# Nanobody variants against the glycine cleavage system H protein

The target is the glycine cleavage system H protein from Gloeobacter violaceus.

Target sequence: MALEYPEELKYLDSHEYLRVEGDTVVVGVTSYAVDQLGDIVFVSLPEEGDRINRGDSFGSIESVKAVEELYAPLSGTVLSVNTVAVEDPALIGSDPYGDGWLIKVRLADPADELGETMTAEEYRERVEG

Starting nanobody, numbered sequentially rather than by an antibody scheme: EVQLVESGGGLVQAGGSLRLSCAASGFGNNYLVMDWYRQAPGKQRVVVASIFKKGITEYSNSVKGRFTISRDNAKNTVYLQMNSLKPEDTAVYYCAAVLGLRAGEEKTYWGQGTQVTVSS

Backbone model:
Amino acid sequence: MALEYPEELKYLDSHEYLRVEGDTVVVGVTSYAVDQLGDIVFVSLPEEGDRINRGDSFGSIESVKAVEELYAPLSGTVLSVNTVAVEDPALIGSDPYGDGWLIKVRLADPADELGETMTAEEYRERVEG
Amino acid sequence: EVQLVESGGGLVQAGGSLRLSCAASGFGNNYLVMDWYRQAPGKQRVVVASIFKKGITEYSNSVKGRFTISRDNAKNTVYLQMNSLKPEDTAVYYCAAVLGLRAGEEKTYWGQGTQVTVSS
């Protein structure tokens, strides 16, 4: 099954994606990350109101194979957390770009807070190339 | 119905202060964040200050240290205290509220804006 990398998203080497929605950024894991992890059984996420800093871990994701850190692609304040995915981590694996999102972050200066990111084509080439 | 009504804008000399108010109605505690945005002539509308339901605040770098956002929960009113005003702070200031509709769905409501003009 071919992995998908939606063109409207931005991507990180650590296999998180960003969906930029004005001053809010949705963060999740890519289909590549899901494929590599296998069955996801647990996720640890910050709380609403927590500050996250670009490049630092904001949480972790656990599968039957491994535990991996989730890295912040940007600095900001957590607006919301996907509690449905926390209660049912398999959702992250089955719908990573939709209902499997992880956190939403509010930026005070969106242009100044985004780090280096890849396009879908750059990311595909990095992970499949 | 959700309503946000800004007040307190006006003309002020550089170095002066203004306090903006945003009276909110039509939603109880079902909000995630309330914001002040501004839109300078010919520019995009940008967030300058935010206050989250739990009281955490965030500021853009351009206003940090000069502006203070606060909320009076009893009055459901959000304030923006603007000190040390500069001509580049001249803009229409908008109050906004982000309401959670359900998991993963949010909606932003806007006031009509109040003009702030800072003369040199």

All structures and binding effects here are computed estimates that experiments would have to confirm.

## Around the target's Leu79 and Lys104

The first swap is Glu106→Gln in the binder's CDR3, where the glutamate lies against the target's Lys104 and forms a salt bridge with it. Checked in silico, it looks like a downgrade, so the starting design remains the running best. The mutant has no reliable pose, but glutamine keeps the size while dropping the charge, which suggests that the ion pair matters.

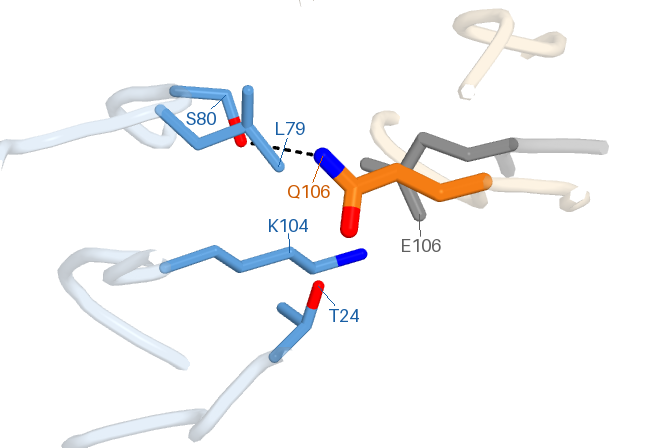
Glu106→Gln, with the old side chain in gray, the new one in orange, and the target's Thr24, Leu79, Ser80 and Lys104 in blue. Throughout, dashed lines are the polar contacts of just the one model drawn; a bond that most other predictions lack is treated as absent in the text.

Phe52→Thr replaces a CDR2 ring that rests on the target's Thr77, Leu79 and Arg106. Binding drops sharply, per the model. No trustworthy pose emerges; threonine is probably too short to span those three strand residues.

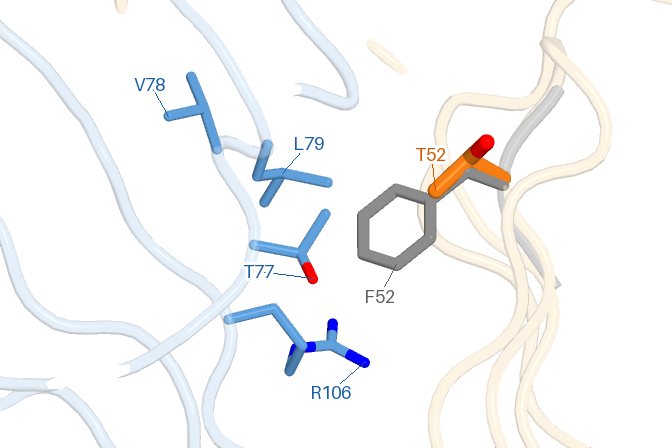
Phe52→Thr, laid onto the earlier design's pose, with the target's Thr77, Val78, Leu79 and Arg106.

Ala103→Leu enlarges a CDR3 residue that just grazes the target's Val84. Basically, this pushes predicted binding far downward. The mutant cannot be placed confidently, so the cause is uncertain, though a light contact need not mean there is room for more.

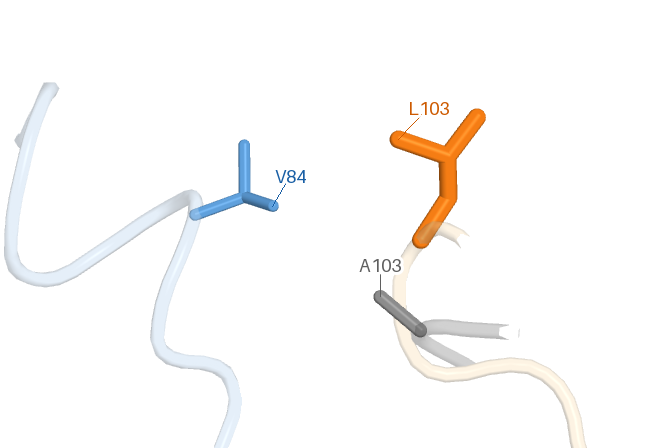
Ala103→Leu beside the target's Val84.

Next door, Gly104→Ile adds a side chain where the binder's backbone hydrogen-bonds to the target's Lys104. As a variant of the running best, this is predicted to be a much weaker binder. Its pose is unresolved. A branched side chain may crowd the target or disfavor a loop shape that glycine allows.

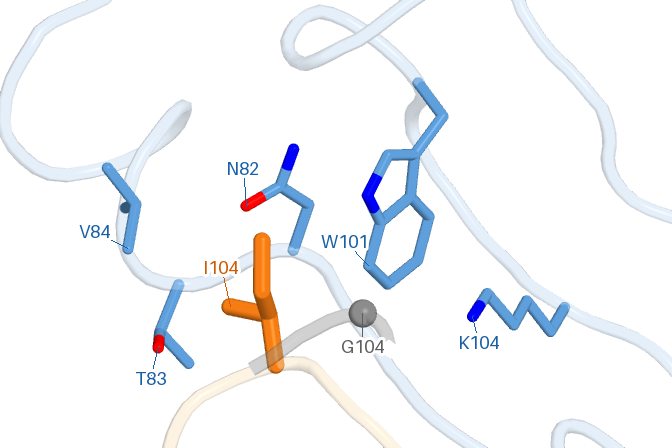
Gly104→Ile with the target's Asn82, Thr83, Val84, Trp101 and Lys104.

In CDR1, Val33→Met lengthens a side chain that sits against the target's Leu79. With this swap, the nanobody is expected to bind less tightly. There are no dependable new contacts to inspect, but both residues are hydrophobic, so the compact shape of valine is probably what counts.

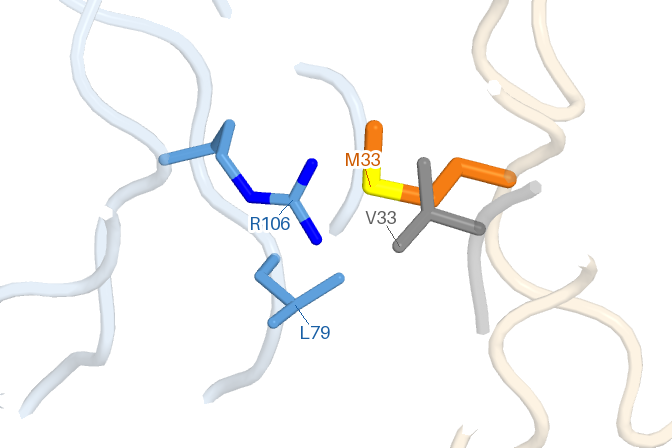
Val33→Met near the target's Leu79 and Arg106.

Phe52→His puts a different ring where phenylalanine covers the target's Thr77, Leu79 and Arg106. In silico, it looks like a major downgrade. The pose is uncertain, but aromaticity alone seems insufficient: histidine is smaller and more polar, and costs more to remove from water.

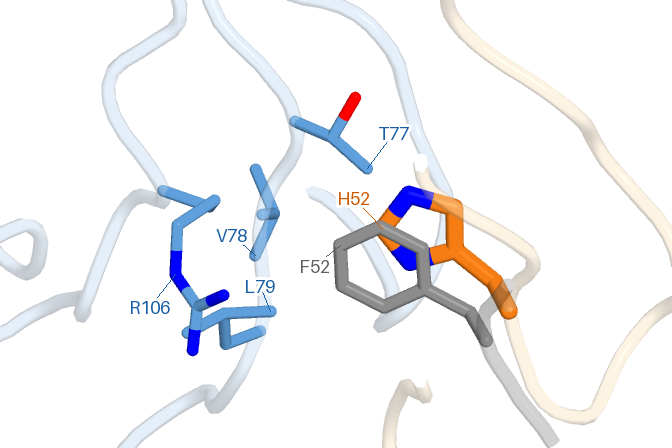
Phe52→His with the target's Thr77, Val78, Leu79 and Arg106.

Phe52→Ser offers the same three target residues a small hydroxyl side chain. Modelled binding falls steeply, and no convincing pose results. Together, threonine, histidine and serine suggest that this patch needs a broad nonpolar surface over it.

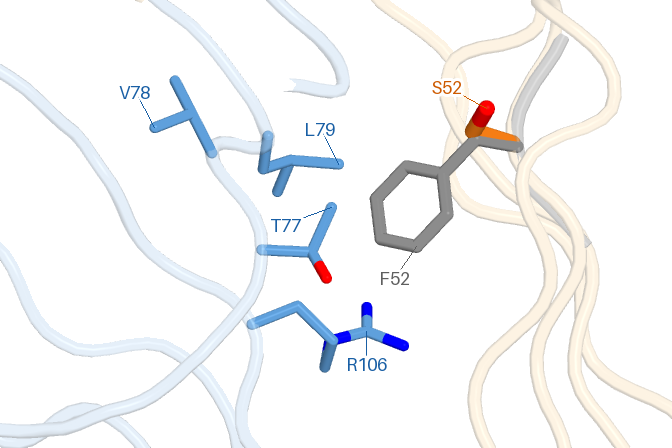
Phe52→Ser, laid onto the earlier design's pose, with the target's Thr77, Val78, Leu79 and Arg106.

## The target's charged residues: Arg51, Lys104 and Glu48

Glu58→Trp changes a CDR2 residue that forms a salt bridge with the target's Arg51 and a hydrogen bond with its Thr77. In short, the swap sends predicted binding a long way down. The mutant's placement is unclear; the bulky indole probably fits poorly among these polar partners.

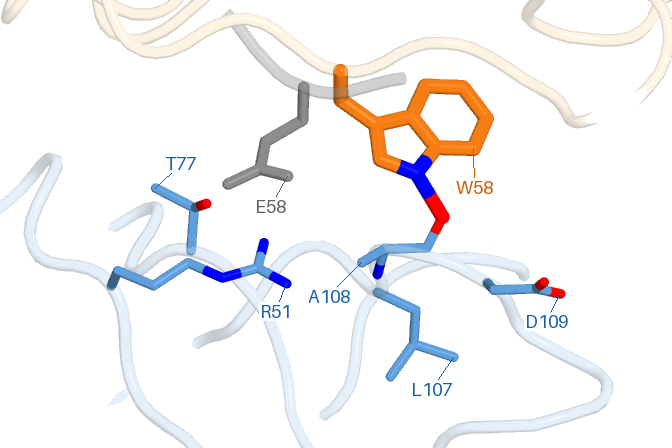
Glu58→Trp with the target's Arg51, Thr77, Leu107, Ala108 and Asp109.

Gly104→Trp returns to the CDR3 glycine whose backbone bonds to the target's Lys104. Compared with the running best, still the starting design, this is a far weaker binder by computation. Again there is no reliable pose. As with isoleucine, either crowding or lost backbone freedom could be responsible.

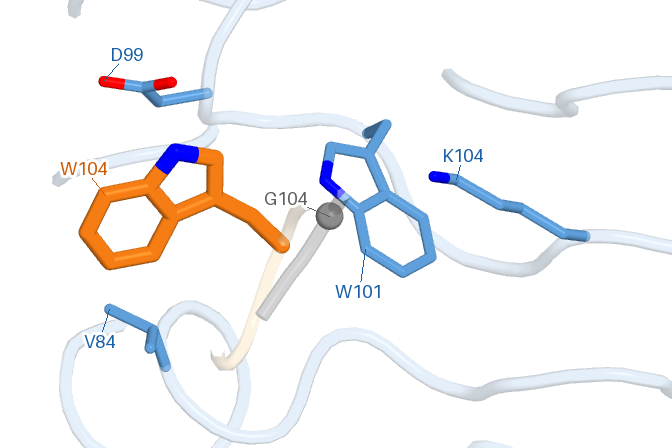
Gly104→Trp with the target's Val84, Asp99, Trp101 and Lys104.

Gly100→Arg alters another CDR3 glycine, one with no consistent target contact. With arginine here, the nanobody is expected to bind more tightly, and this mutant becomes the running best. Arg100 forms a salt bridge with Glu48 in a target loop. The likely benefit is that a long, positive side chain reaches a partner that glycine cannot.

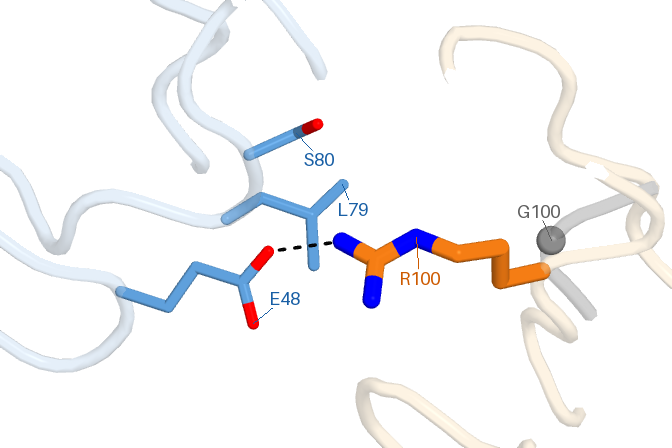
Gly100→Arg with the target's Glu48, Leu79 and Ser80.

On that background, Glu58→Gln neutralizes the glutamate that engages the target's Arg51 and Thr77. Checked computationally, it looks like a large upgrade and is carried forward with Arg100. Gln58 hydrogen-bonds to both partners and to the backbone of the target's Arg106, while resting against its Ala108. The binder's framework Tyr37 also gains a hydrogen bond to Arg106. An amide can donate hydrogen bonds as well as accept them, which a carboxylate cannot, and that plausibly more than repays the lost salt bridge.

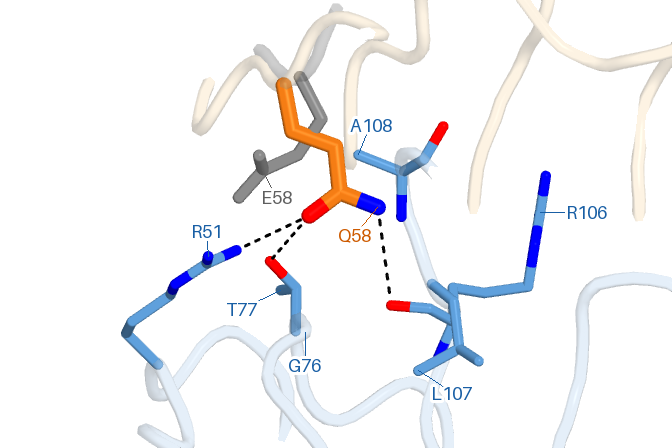
Glu58→Gln with the target's Arg51, Gly76, Thr77, Arg106, Leu107 and Ala108.

## From the target's Gly49 to Leu79 and Arg106

Lys54→Trp replaces a CDR2 lysine that hydrogen-bonds to the backbone of the target's Glu48. Binding drops, according to the model, so lysine stays. The tryptophan lies against the target's Glu48 and Gly49. Elsewhere, the binder's Phe52 regains contact with the target's Leu79, and Arg100 bonds to the target's Ser80. These additions apparently cannot make up for losing a hydrogen bond and a positive charge beside an acidic stretch.

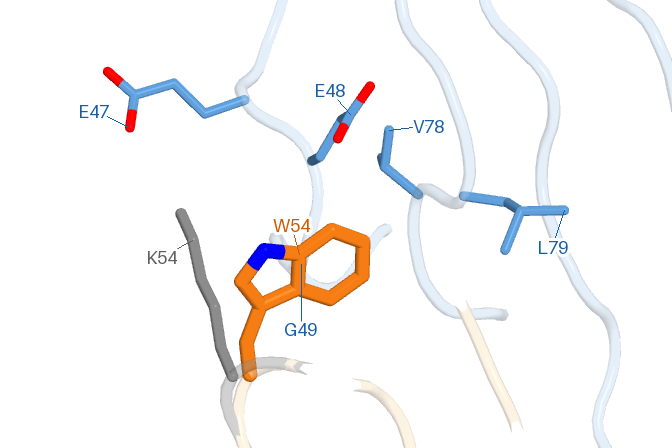
Lys54→Trp with the target's Glu47, Glu48, Gly49, Val78 and Leu79.

Val98→Glu puts a charge at a CDR3 position that only brushes the target's Leu79 and Arg106. Basically, it drives predicted binding sharply downward. Glu98 does form a salt bridge with Arg106, and the binder's Phe52 again picks up Leu79, so the contacts do not explain the loss. Partly burying a carboxylate may be costly, particularly when the binder's Asp35 already pairs with that arginine.

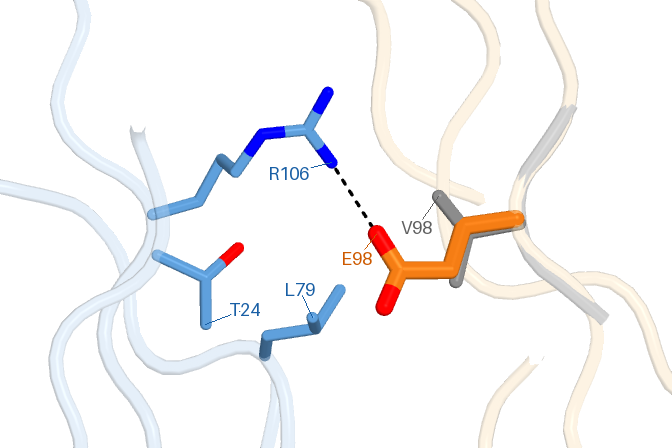
Val98→Glu with the target's Thr24, Leu79 and Arg106.

Ile56→Thr changes a CDR2 residue in glancing contact with the target's Gly49 and Thr77. As a variant of the running best, it is a stronger predicted binder, and the swap is kept. Thr56 hydrogen-bonds to the Gly49 backbone and nestles against Thr77. The binder's Lys54 now touches Gly49 and pairs with the target's Asp50, and Phe52 recovers the target's Leu79, although Tyr37 loses its bond to the target's Arg106. Threonine keeps the branching and adds a hydroxyl, which may help CDR2 seat more closely.

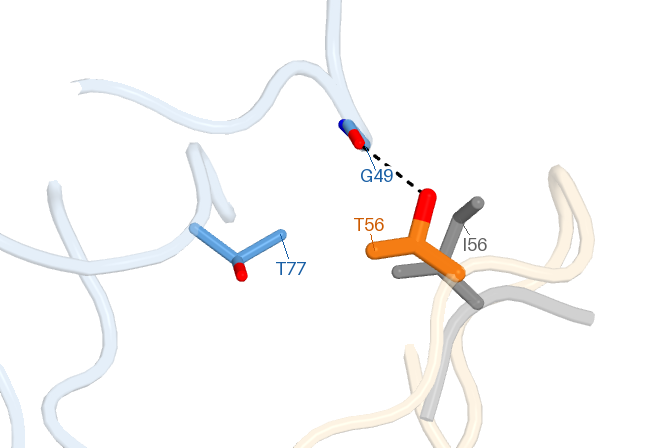
Ile56→Thr with the target's Gly49 and Thr77.

Val33→Trp introduces a large ring where the CDR1 valine meets the target's Leu79. With it, the nanobody is expected to bind far less tightly, so valine stays. The pose is unreliable, but the result agrees with the methionine mutant: space here seems limited.

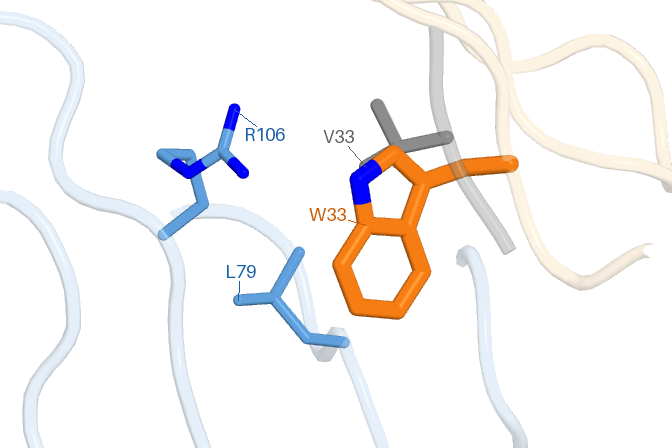
Val33→Trp with the target's Leu79 and Arg106.

## The whole interface

The best design overall carries Ile56→Thr/Glu58→Gln/Gly100→Arg. It is predicted to bind far better than the start, with a confidently modelled interface.

Final sequence: EVQLVESGGGLVQAGGSLRLSCAASGFGNNYLVMDWYRQAPGKQRVVVASIFKKGTTQYSNSVKGRFTISRDNAKNTVYLQMNSLKPEDTAVYYCAAVLRLRAGEEKTYWGQGTQVTVSS

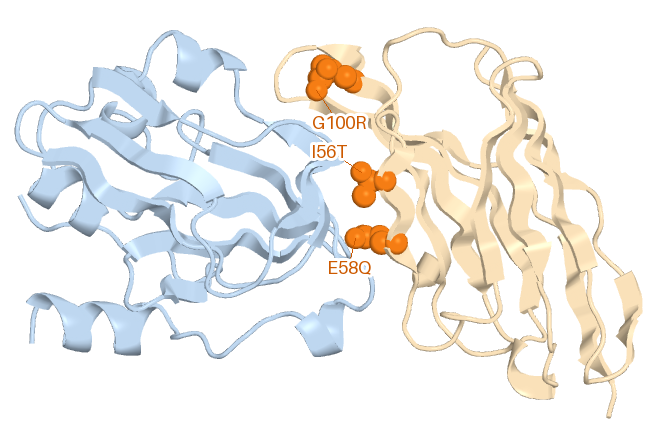
The final complex, with the target in pale blue, the binder in pale orange, and side chains that differ from the start as orange spheres.

The predictions favor a closely fitted hydrophobic center, with the binder's Leu32, Val33 and Phe52 gathered around the target's Leu79. Among the residues tried, compact valine suits position 33 and the nonpolar phenyl ring suits position 52.

Around that center, they favor complementary charges. The binder's Asp35 and Glu106 meet the target's Arg106 and Lys104, respectively, while its Lys54 and Arg100 face the target's acidic Glu47, Glu48 and Asp50. At binder positions 56 and 58, neutral polar side chains that can bond to the target's backbone do best. The framework takes part too, with Tyr37 and Val47 at the target's Asp23 and Asn61 at its Asp109, though no swap tests these contacts.

On the binder, the predictions argue against added bulk at 33, 103 and 104, smaller polar residues at 52, tryptophan at 54 or 58, and neutralizing Glu106. They also caution against choosing a residue for its salt bridge alone: glutamate makes one at both 58 and 98, yet a neutral residue is favored at each.